Designing an antibody against a DUF6894 family protein

The surface this antibody covers combines beta strands, their adjoining loops and one side of a helix, with charged residues scattered among hydrophobic ones. It belongs to a DUF6894 family protein from Methylobacterium planeticum, or possibly one domain of it. All structures and binding effects here come from computation, with no measurement behind them.

Target sequence: MPRYYFDLYAGGRTIRDDCGTELPDLKQAGERAIGALADHAQASSPNAPFAGSVTVRDADGGKLMTADMLLRSERRQA

Starting antibody Fv: VH: QVQLVQSGSELKKPGASVKVSCKASEYTFTDFFINWVKQAPGQGFEWMGWISIKTGILTYAQGFTGRFVFSLDTSVSTAYLQISSLKAEDTATYYCANFDYTRGDYWGQGTTVTVSS VL: DVVMTQTPPSLPVNPGEPASISCRSSQSLREILGGTFLHWYLQKPGQSPQLLIYKVSKRASGVPDRFSGSGSGTDFTLKISWVEAEDVGVYFCSQDQGFPPTFGGGTKLEIK

Structure prediction before any mutation:
Amino acid sequence: MPRYYFDLYAGGRTIRDDCGTELPDLKQAGERAIGALADHAQASSPNAPFAGSVTVRDADGGKLMTADMLLRSERRQA
Amino acid sequence: QVQLVQSGSELKKPGASVKVSCKASEYTFTDFFINWVKQAPGQGFEWMGWISIKTGILTYAQGFTGRFVFSLDTSVSTAYLQISSLKAEDTATYYCANFDYTRGDYWGQGTTVTVSS
Amino acid sequence: DVVMTQTPPSLPVNPGEPASISCRSSQSLREILGGTFLHWYLQKPGQSPQLLIYKVSKRASGVPDRFSGSGSGTDFTLKISWVEAEDVGVYFCSQDQGFPPTFGGGTKLEIK
Repeated sequence: MPRYYFDLYAGGRTIRDDCGTELPDLKQAGERAIGALADHAQASSPNAPFAGSVTVRDADGGKLMTADMLLRSERRQA
Repeated sequence: QVQLVQSGSELKKPGASVKVSCKASEYTFTDFFINWVKQAPGQGFEWMGWISIKTGILTYAQGFTGRFVFSLDTSVSTAYLQISSLKAEDTATYYCANFDYTRGDYWGQGTTVTVSS
Repeated sequence: DVVMTQTPPSLPVNPGEPASISCRSSQSLREILGGTFLHWYLQKPGQSPQLLIYKVSKRASGVPDRFSGSGSGTDFTLKISWVEAEDVGVYFCSQDQGFPPTFGGGTKLEIK
């Protein structure tokens, strides 16, 4: 199975993945990246904006995809 | 190896302004957050907020939404903290920091702002 | 906000003795992807903080193996198996898993 590396840029910090995870394909790596963003967003306060990004890399350091998440509130008129 | 070098300490009067600089010495100035942290004399740390160098998106902690402004000048790899209408309670050491645990944190040396009449 | 409570606030030790510092979070710091984001810093007199332990138990680069971290949930511990004179300073725990990042009140380690 290919090994994927997940670098997280969220909440004012960088979390580099030196270990990696063996996953069957990029689809599953993408799902894991979204899950990581969701975990970090869920830990955040709902009253503050959240900005986060995960870069998925292959074993050679090649960037395969980026998942981005922006959370903000928008007041709507009734 | 990244270093964050801050501007020198300042003595100010109430009502004045101060602008603290934080220069990254060697960097791809992308995918990088600058956090600002306050330490009042003899006290612990209070996170003030961050600015994303990649996107320009920023967040202020609740107590720092008024007189405090974060900015960037990417042409000289420098982040700024500006504090206007200085009050005595702003007397503190201010740190800029990048939190990157796998390569170690990078903290500036701190800039002490003293506000006294 | 996640409140981080450190004990003790002051910790006098003799050189060569072990030391232990406790940090309790007001909310559980459950493991998320990448780990549990609870860290330990040392601020030596007149210096900026330096990272000792990140993600509960991982030693930062250049940190001697006499420093160790452990814990889960709400209870976390920093241990020094053998205190040396250079260990003097204020130790802080921090979390940056929840928003906003927060710090413990500090533990001043002193040589008796």

Antibody residues are marked heavy or light and numbered sequentially along each chain; all other residues belong to the target. Each step is compared with the baseline, the best design so far.

What happens when heavy lysine 54 goes to leucine and light aspartate 96 to arginine?

Result: The pair is predicted to bind worse and is dropped. Neither the start nor this variant settles into a reliable pose, so contacts cannot explain the difference.

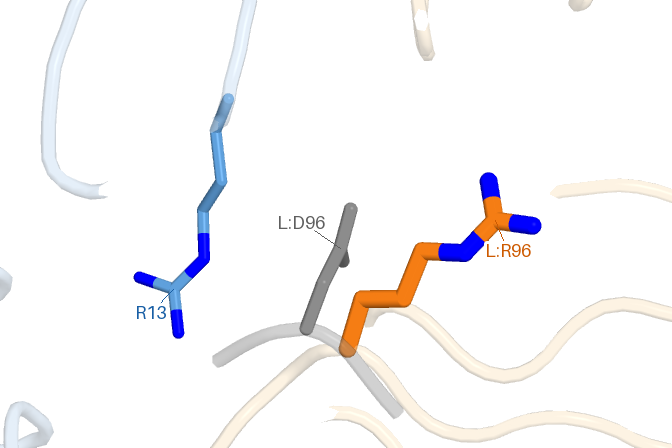
Light aspartate 96 to arginine near target Arg13, with the old side chain gray, the new one orange and target residues blue. In every panel, a dashed line is a polar contact in that particular model; the discussion ignores those that don't recur across predictions.

What about heavy phenylalanine 99 to histidine, in CDR-H3?

Result: This design is predicted to bind far better and becomes the baseline. A well-defined pose appears, with heavy His99 lying against Arg13 and making a backbone hydrogen bond with Thr14. That bond needs no particular side chain, so the smaller, more polar ring may help by letting the loop approach the strand.

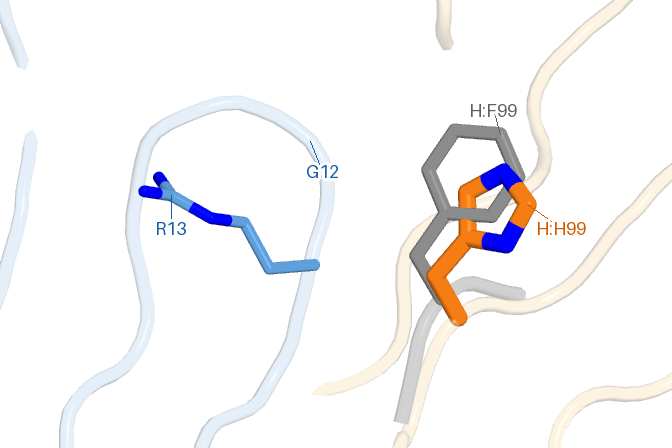
Heavy phenylalanine 99 to histidine, with target Gly12 and Arg13.

How do light arginine 30 to tyrosine, light isoleucine 32 to arginine and light aspartate 96 to isoleucine fare together?

Result: They are predicted to bind far worse, and the baseline stays. The pose becomes uncertain. Previously, light Ile32 rested on the helix at Asp39, His40 and Ala43, while light Arg30 formed a salt bridge with Asp39 and light Asp96 another with Arg13. Removing both charge pairs may be costly, though no substitution is isolated.

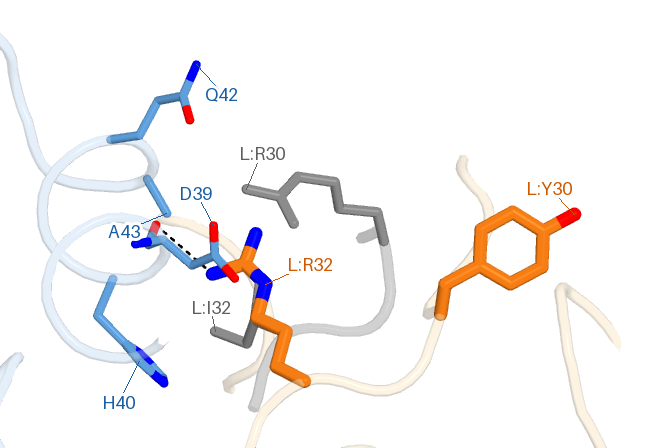
Light isoleucine 32 to arginine and light arginine 30 to tyrosine, with target Asp39, His40, Gln42 and Ala43.

What does light lysine 55 to tyrosine do in CDR-L2?

Result: The variant is predicted to bind worse and is set aside. The ring packs against Ile15, which lysine only grazes, while light Phe99 gains contact with Ser45 and loses its backbone bond with Ser44. These small shifts offer no clear explanation.

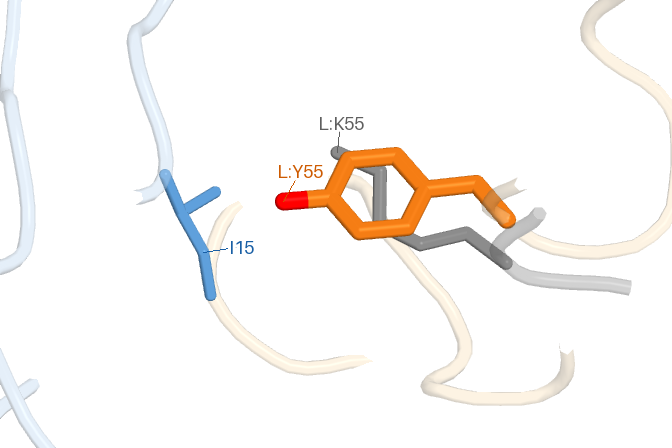
Light lysine 55 to tyrosine, with target Ile15.

What comes of heavy serine 52 to aspartate, heavy arginine 103 to threonine and light arginine 30 to lysine?

Result: Predicted binding is about the same, so none is kept. Heavy Thr103 removes a positive charge from beside Arg16, but light Lys30 fails to maintain the salt bridge to Asp39, and the two effects may cancel. Heavy Asp52 merely brushes Ala51.

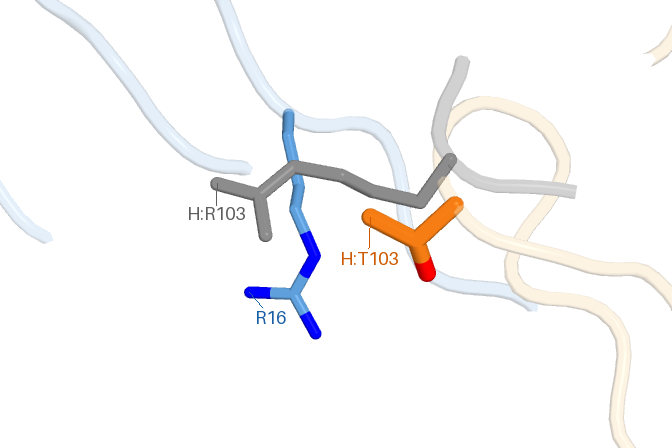
Heavy arginine 103 to threonine, with target Arg16.

And heavy aspartate 31 to arginine, heavy phenylalanine 32 to tryptophan and light glycine 98 to glutamate?

Result: This trio is predicted to bind far worse and is discarded. No dependable pose remains. In the baseline, heavy Asp31 has a backbone hydrogen bond to Thr14, heavy Phe32 skims that residue, and light Gly98 skims Ala43 and Ser44. Added bulk or altered charge could be responsible.

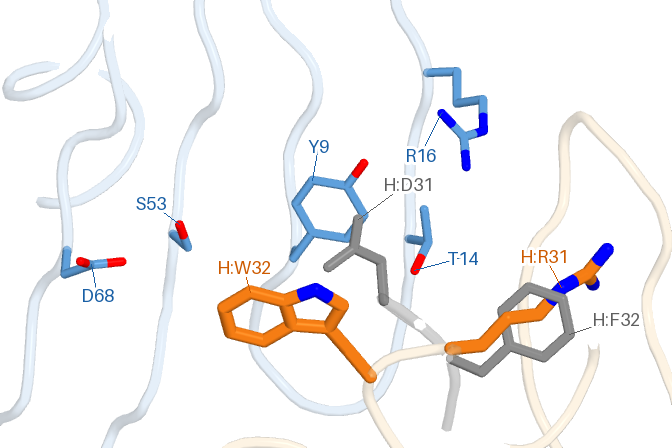
Heavy phenylalanine 32 to tryptophan and heavy aspartate 31 to arginine, with target Tyr9, Thr14, Arg16, Ser53 and Asp68.

What follows from heavy aspartate 100 to proline, light isoleucine 32 to asparagine and light phenylalanine 99 to methionine?

Result: The design is predicted to bind far worse, leaving the baseline in place. Its pose is unresolved. Proline cannot reproduce the salt bridge from heavy Asp100 to Arg16 and may distort CDR-H3. The other substitutions replace side chains that lay on the helix and on Ala48, so the cause remains open.

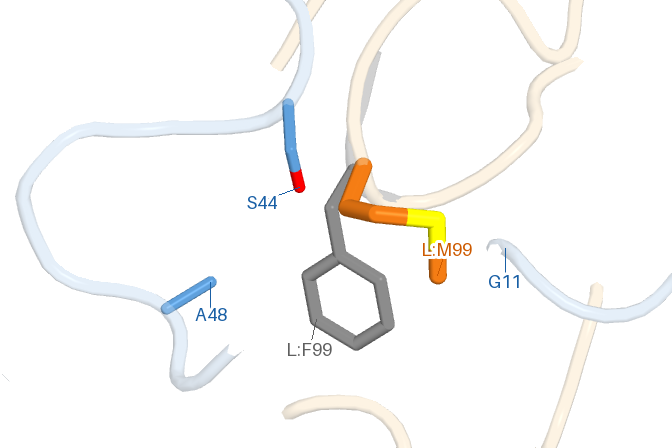
Light phenylalanine 99 to methionine, overlaid on the earlier design's pose, with target Gly11, Ser44 and Ala48.

Does heavy threonine 102 to serine make a difference?

Result: The serine version is predicted to bind better and is carried forward. Threonine's hydrogen bond to the Arg16 backbone disappears, and serine only grazes Asp18, but neighboring heavy Arg103 gains a salt bridge with Asp18. Losing a methyl group may free the loop to make that pairing.

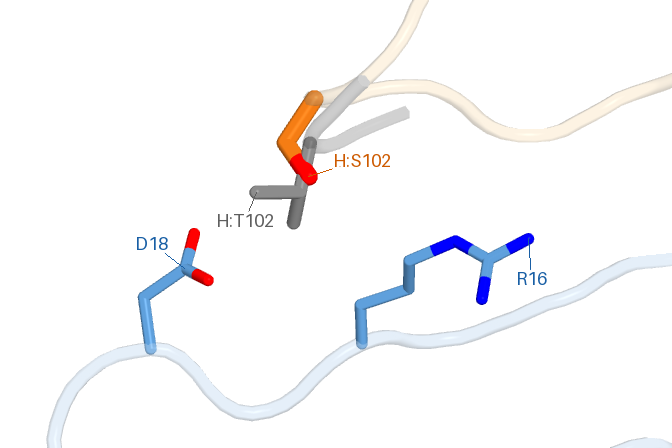
Heavy threonine 102 to serine, with target Arg16 and Asp18.

How about light isoleucine 32 to serine with light glycine 98 to tyrosine?

Result: Together they are predicted to bind worse, and the baseline stands. Light Tyr98 packs on Ala43 and heavy Lys54 gains a salt bridge with Asp68, but light Ser32 hardly reaches the helix that isoleucine covered. Asp39 also loses its salt bridge with light Arg30, a plausible cost.

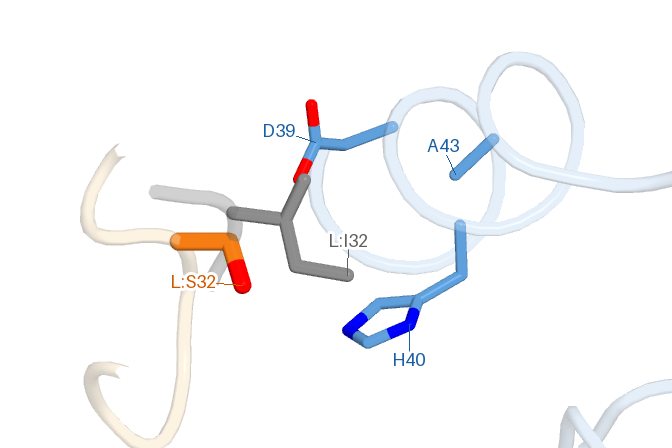
Light isoleucine 32 to serine, with target Asp39, His40 and Ala43.

What if heavy serine 52 to aspartate joins light glutamine 97 to arginine and light glycine 98 to tyrosine?

Result: The combination is predicted to bind better, and all three enter the baseline. Light Arg97, replacing a loosely engaged glutamine, takes over the Asp39 salt bridge from light Arg30. Light Tyr98 rests on Ala43. Heavy Asp52 hydrogen-bonds to Tyr9, which serine left alone, and heavy Phe32 and Lys54 also engage that tyrosine. These gains seem to outweigh the lost bridge from heavy Arg103 to Asp18, though credit cannot be divided.

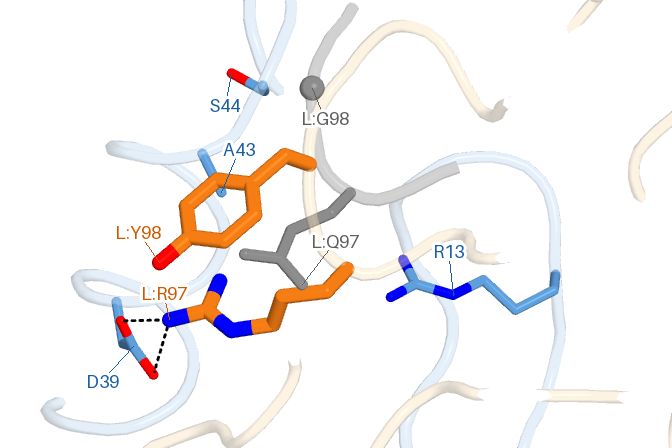
Light glutamine 97 to arginine and light glycine 98 to tyrosine, with target Arg13, Asp39, Ala43 and Ser44.

What is the effect of heavy phenylalanine 33 to arginine, in CDR-H1?

Result: Arginine here is predicted to bind far worse, so phenylalanine stays. The ring covers Tyr9, Ala10, Gly12 and Arg13. Arginine adds hydrogen bonds to the Gly11 and Gly12 backbone, but abandons Tyr9 and Ala10 and brings positive charge close to Arg13. Heavy Asn35 and Trp50 also lose hold of Gly12. This turn appears to suit a flat, uncharged partner.

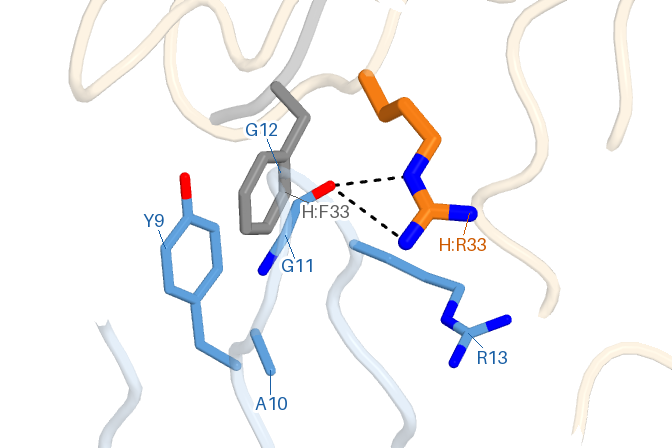
Heavy phenylalanine 33 to arginine, with target Tyr9, Ala10, Gly11, Gly12 and Arg13.

Where do heavy serine 102 to aspartate and light phenylalanine 37 to tryptophan lead?

Result: Predicted binding hardly moves, and neither is adopted. Heavy Asp102 adds packing on Ile15 and Arg16 and a hydrogen bond to the Arg16 backbone. Light Trp37 keeps phenylalanine's contacts with Leu8, Arg13 and His40 but gives up Ile15.

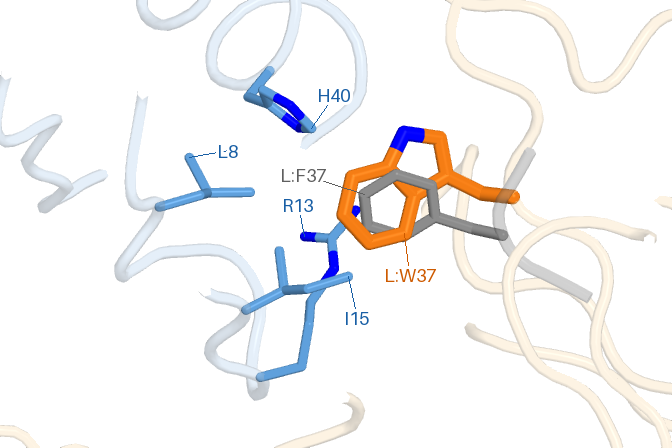
Light phenylalanine 37 to tryptophan, with target Leu8, Arg13, Ile15 and His40.

What does light leucine 33 to tyrosine bring to CDR-L1?

Result: It is predicted to bind about equally well, and leucine remains. Tyrosine keeps Ala36, trades Arg32 for Asp39, and makes backbone hydrogen bonds to Asp39 and His40. Meanwhile heavy Phe32 and Asp52 lose their bonds to Tyr9, perhaps offsetting the gain.

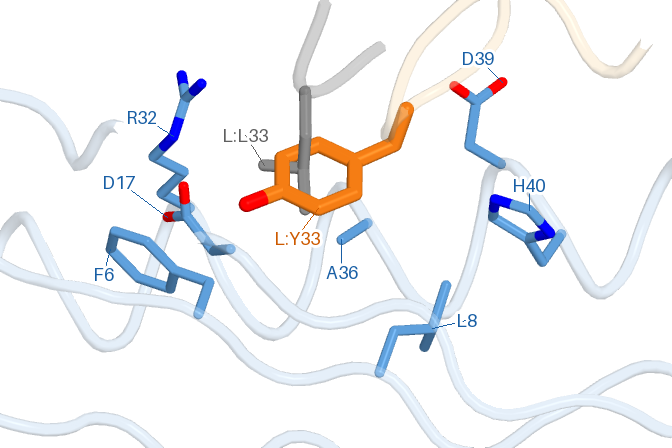
Light leucine 33 to tyrosine, with target Phe6, Leu8, Asp17, Arg32, Ala36, Asp39 and His40.

What happens with heavy arginine 103 to glutamate and light isoleucine 32 to serine?

Result: This pair is predicted to bind better and forms the new baseline. Heavy Glu103 lies against Arg16, replacing a like charge with an opposite one. Light Ser32 gives up isoleucine's packing on Ala36 but adds a side-chain hydrogen bond to Asp39 and a backbone bond to Arg32. The same serine was part of a pair predicted to bind worse earlier, so either its setting matters or glutamate supplies the gain.

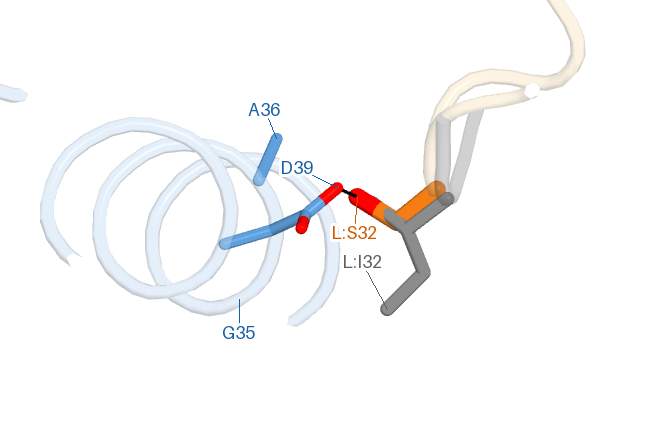
Light isoleucine 32 to serine, with target Gly35, Ala36 and Asp39.

How does light phenylalanine 37 to isoleucine compare?

Result: The prediction is essentially unchanged, and the baseline is retained. Isoleucine keeps Ile15 but loses Leu8, Arg13 and His40, and the heavy chain's hydrogen bonds to Tyr9 vanish too. The contacts do not explain why this costs so little.

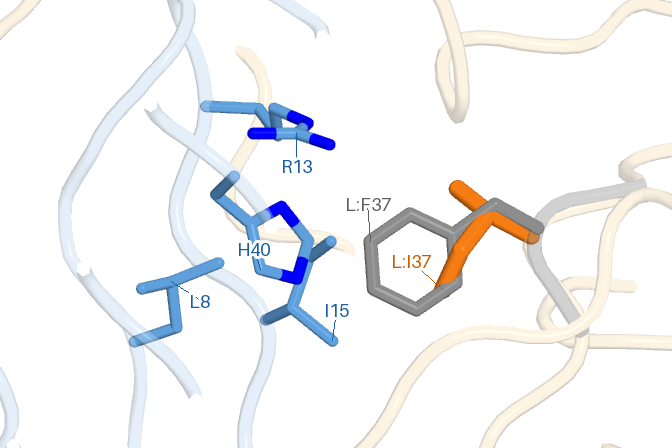
Light phenylalanine 37 to isoleucine, with target Leu8, Arg13, Ile15 and His40.

What about heavy threonine 59 to serine, heavy tyrosine 101 to leucine and light leucine 33 to asparagine?

Result: These are predicted to bind far worse and are rejected. Heavy Ser59 loosens from Ala48, heavy Leu101 keeps Ile15 but leaves Arg13, and light Asn33 keeps Arg32 but leaves Phe6 and Ala36. New hydrogen bonds apparently fail to repay the combined loss of packing.

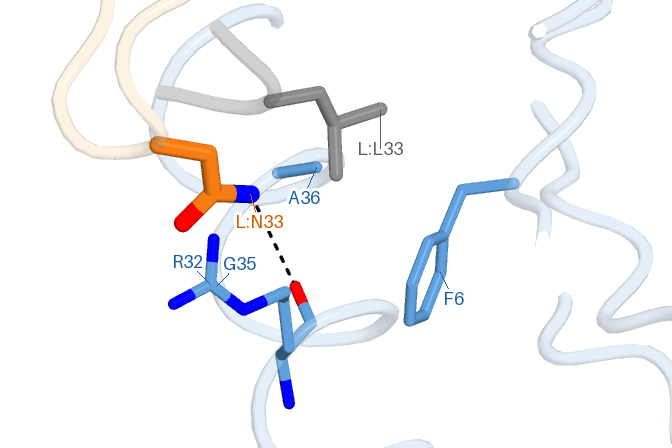
Light leucine 33 to asparagine, with target Phe6, Arg32, Gly35 and Ala36.

Does light phenylalanine 99 to tyrosine alter anything in CDR-L3?

Result: Tyrosine is predicted to bind much the same and is not kept. Both residues pack on Ser44 and Ser45 and share a backbone bond with Ala43; the added hydroxyl finds no target partner.

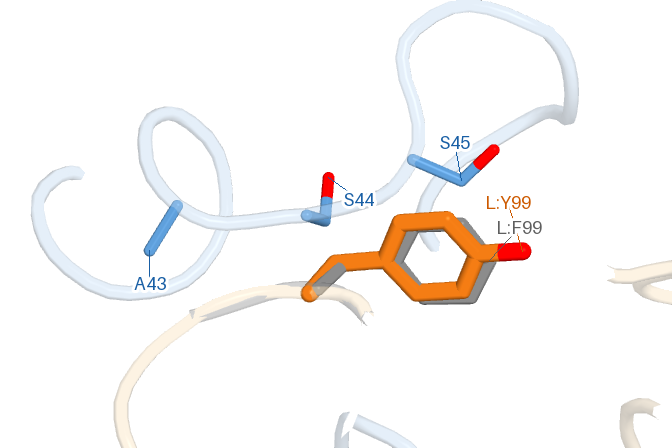
Light phenylalanine 99 to tyrosine, with target Ala43, Ser44 and Ser45.

And heavy serine 102 to glutamate with light phenylalanine 99 to asparagine?

Result: The variant is predicted to bind worse, so the baseline holds. Heavy Glu102 gains contacts with Ile15 and Arg16, much as aspartate did. Light Asn99 keeps the backbone bond but no longer covers Ser44 and Ser45, while heavy Ile57 and Thr59 lose Pro49 and Ala48. Lost packing along this loop is a likely, though unisolated, cause.

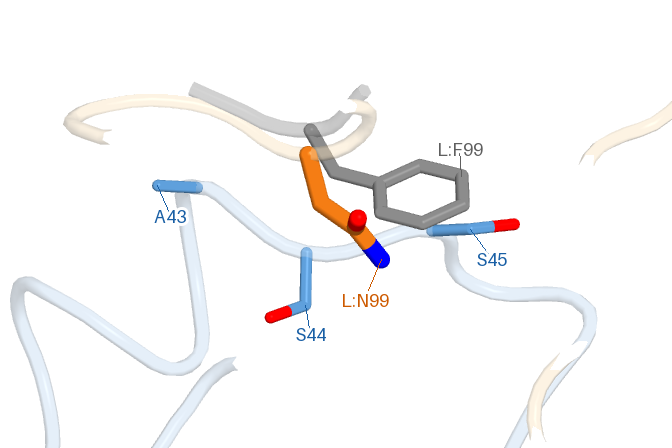
Light phenylalanine 99 to asparagine, with target Ala43, Ser44 and Ser45.

The best design overall carries heavy Asp52, His99, Ser102 and Glu103 with light Ser32, Arg97 and Tyr98. It has a confidently modelled interface and is predicted to bind far better than the start.

Final sequence: VH: QVQLVQSGSELKKPGASVKVSCKASEYTFTDFFINWVKQAPGQGFEWMGWIDIKTGILTYAQGFTGRFVFSLDTSVSTAYLQISSLKAEDTATYYCANHDYSEGDYWGQGTTVTVSS VL: DVVMTQTPPSLPVNPGEPASISCRSSQSLRESLGGTFLHWYLQKPGQSPQLLIYKVSKRASGVPDRFSGSGSGTDFTLKISWVEAEDVGVYFCSQDRYFPPTFGGGTKLEIK

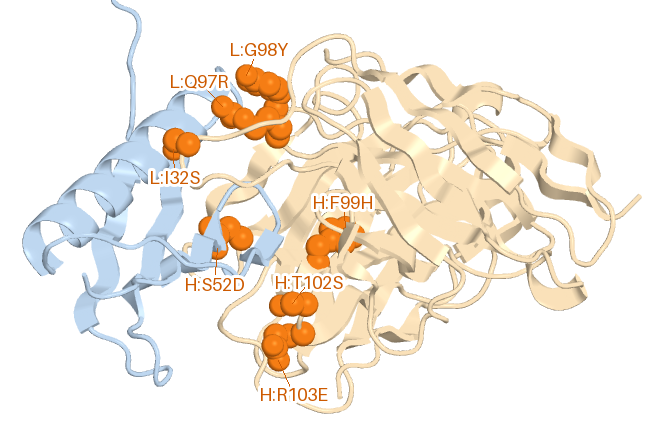
The final complex, with the target pale blue, the antibody pale orange and side chains that differ from the start as orange spheres.

What does this target want from a binder? Along Tyr9 to Arg16, the predictions favor an aromatic ring at heavy 33 and histidine at heavy 99, with a small serine at heavy 102. These have the clearest support from single substitutions. The favored design also matches charges: light Asp96 with Arg13, heavy Asp100 and Glu103 with Arg16, light Arg97 with Asp39, and light Lys58 with Asp18. Its packing comes from heavy Tyr101 on the strand, leucine or tyrosine at light 33 on the helix, and an aromatic at light 99 over Ser44 and Ser45, while light 37 tolerates different hydrophobic side chains. The predictions argue against arginine at heavy 33 and tyrosine at light 55 and, more tentatively, against removing those acidic partners or shrinking several packing side chains at once.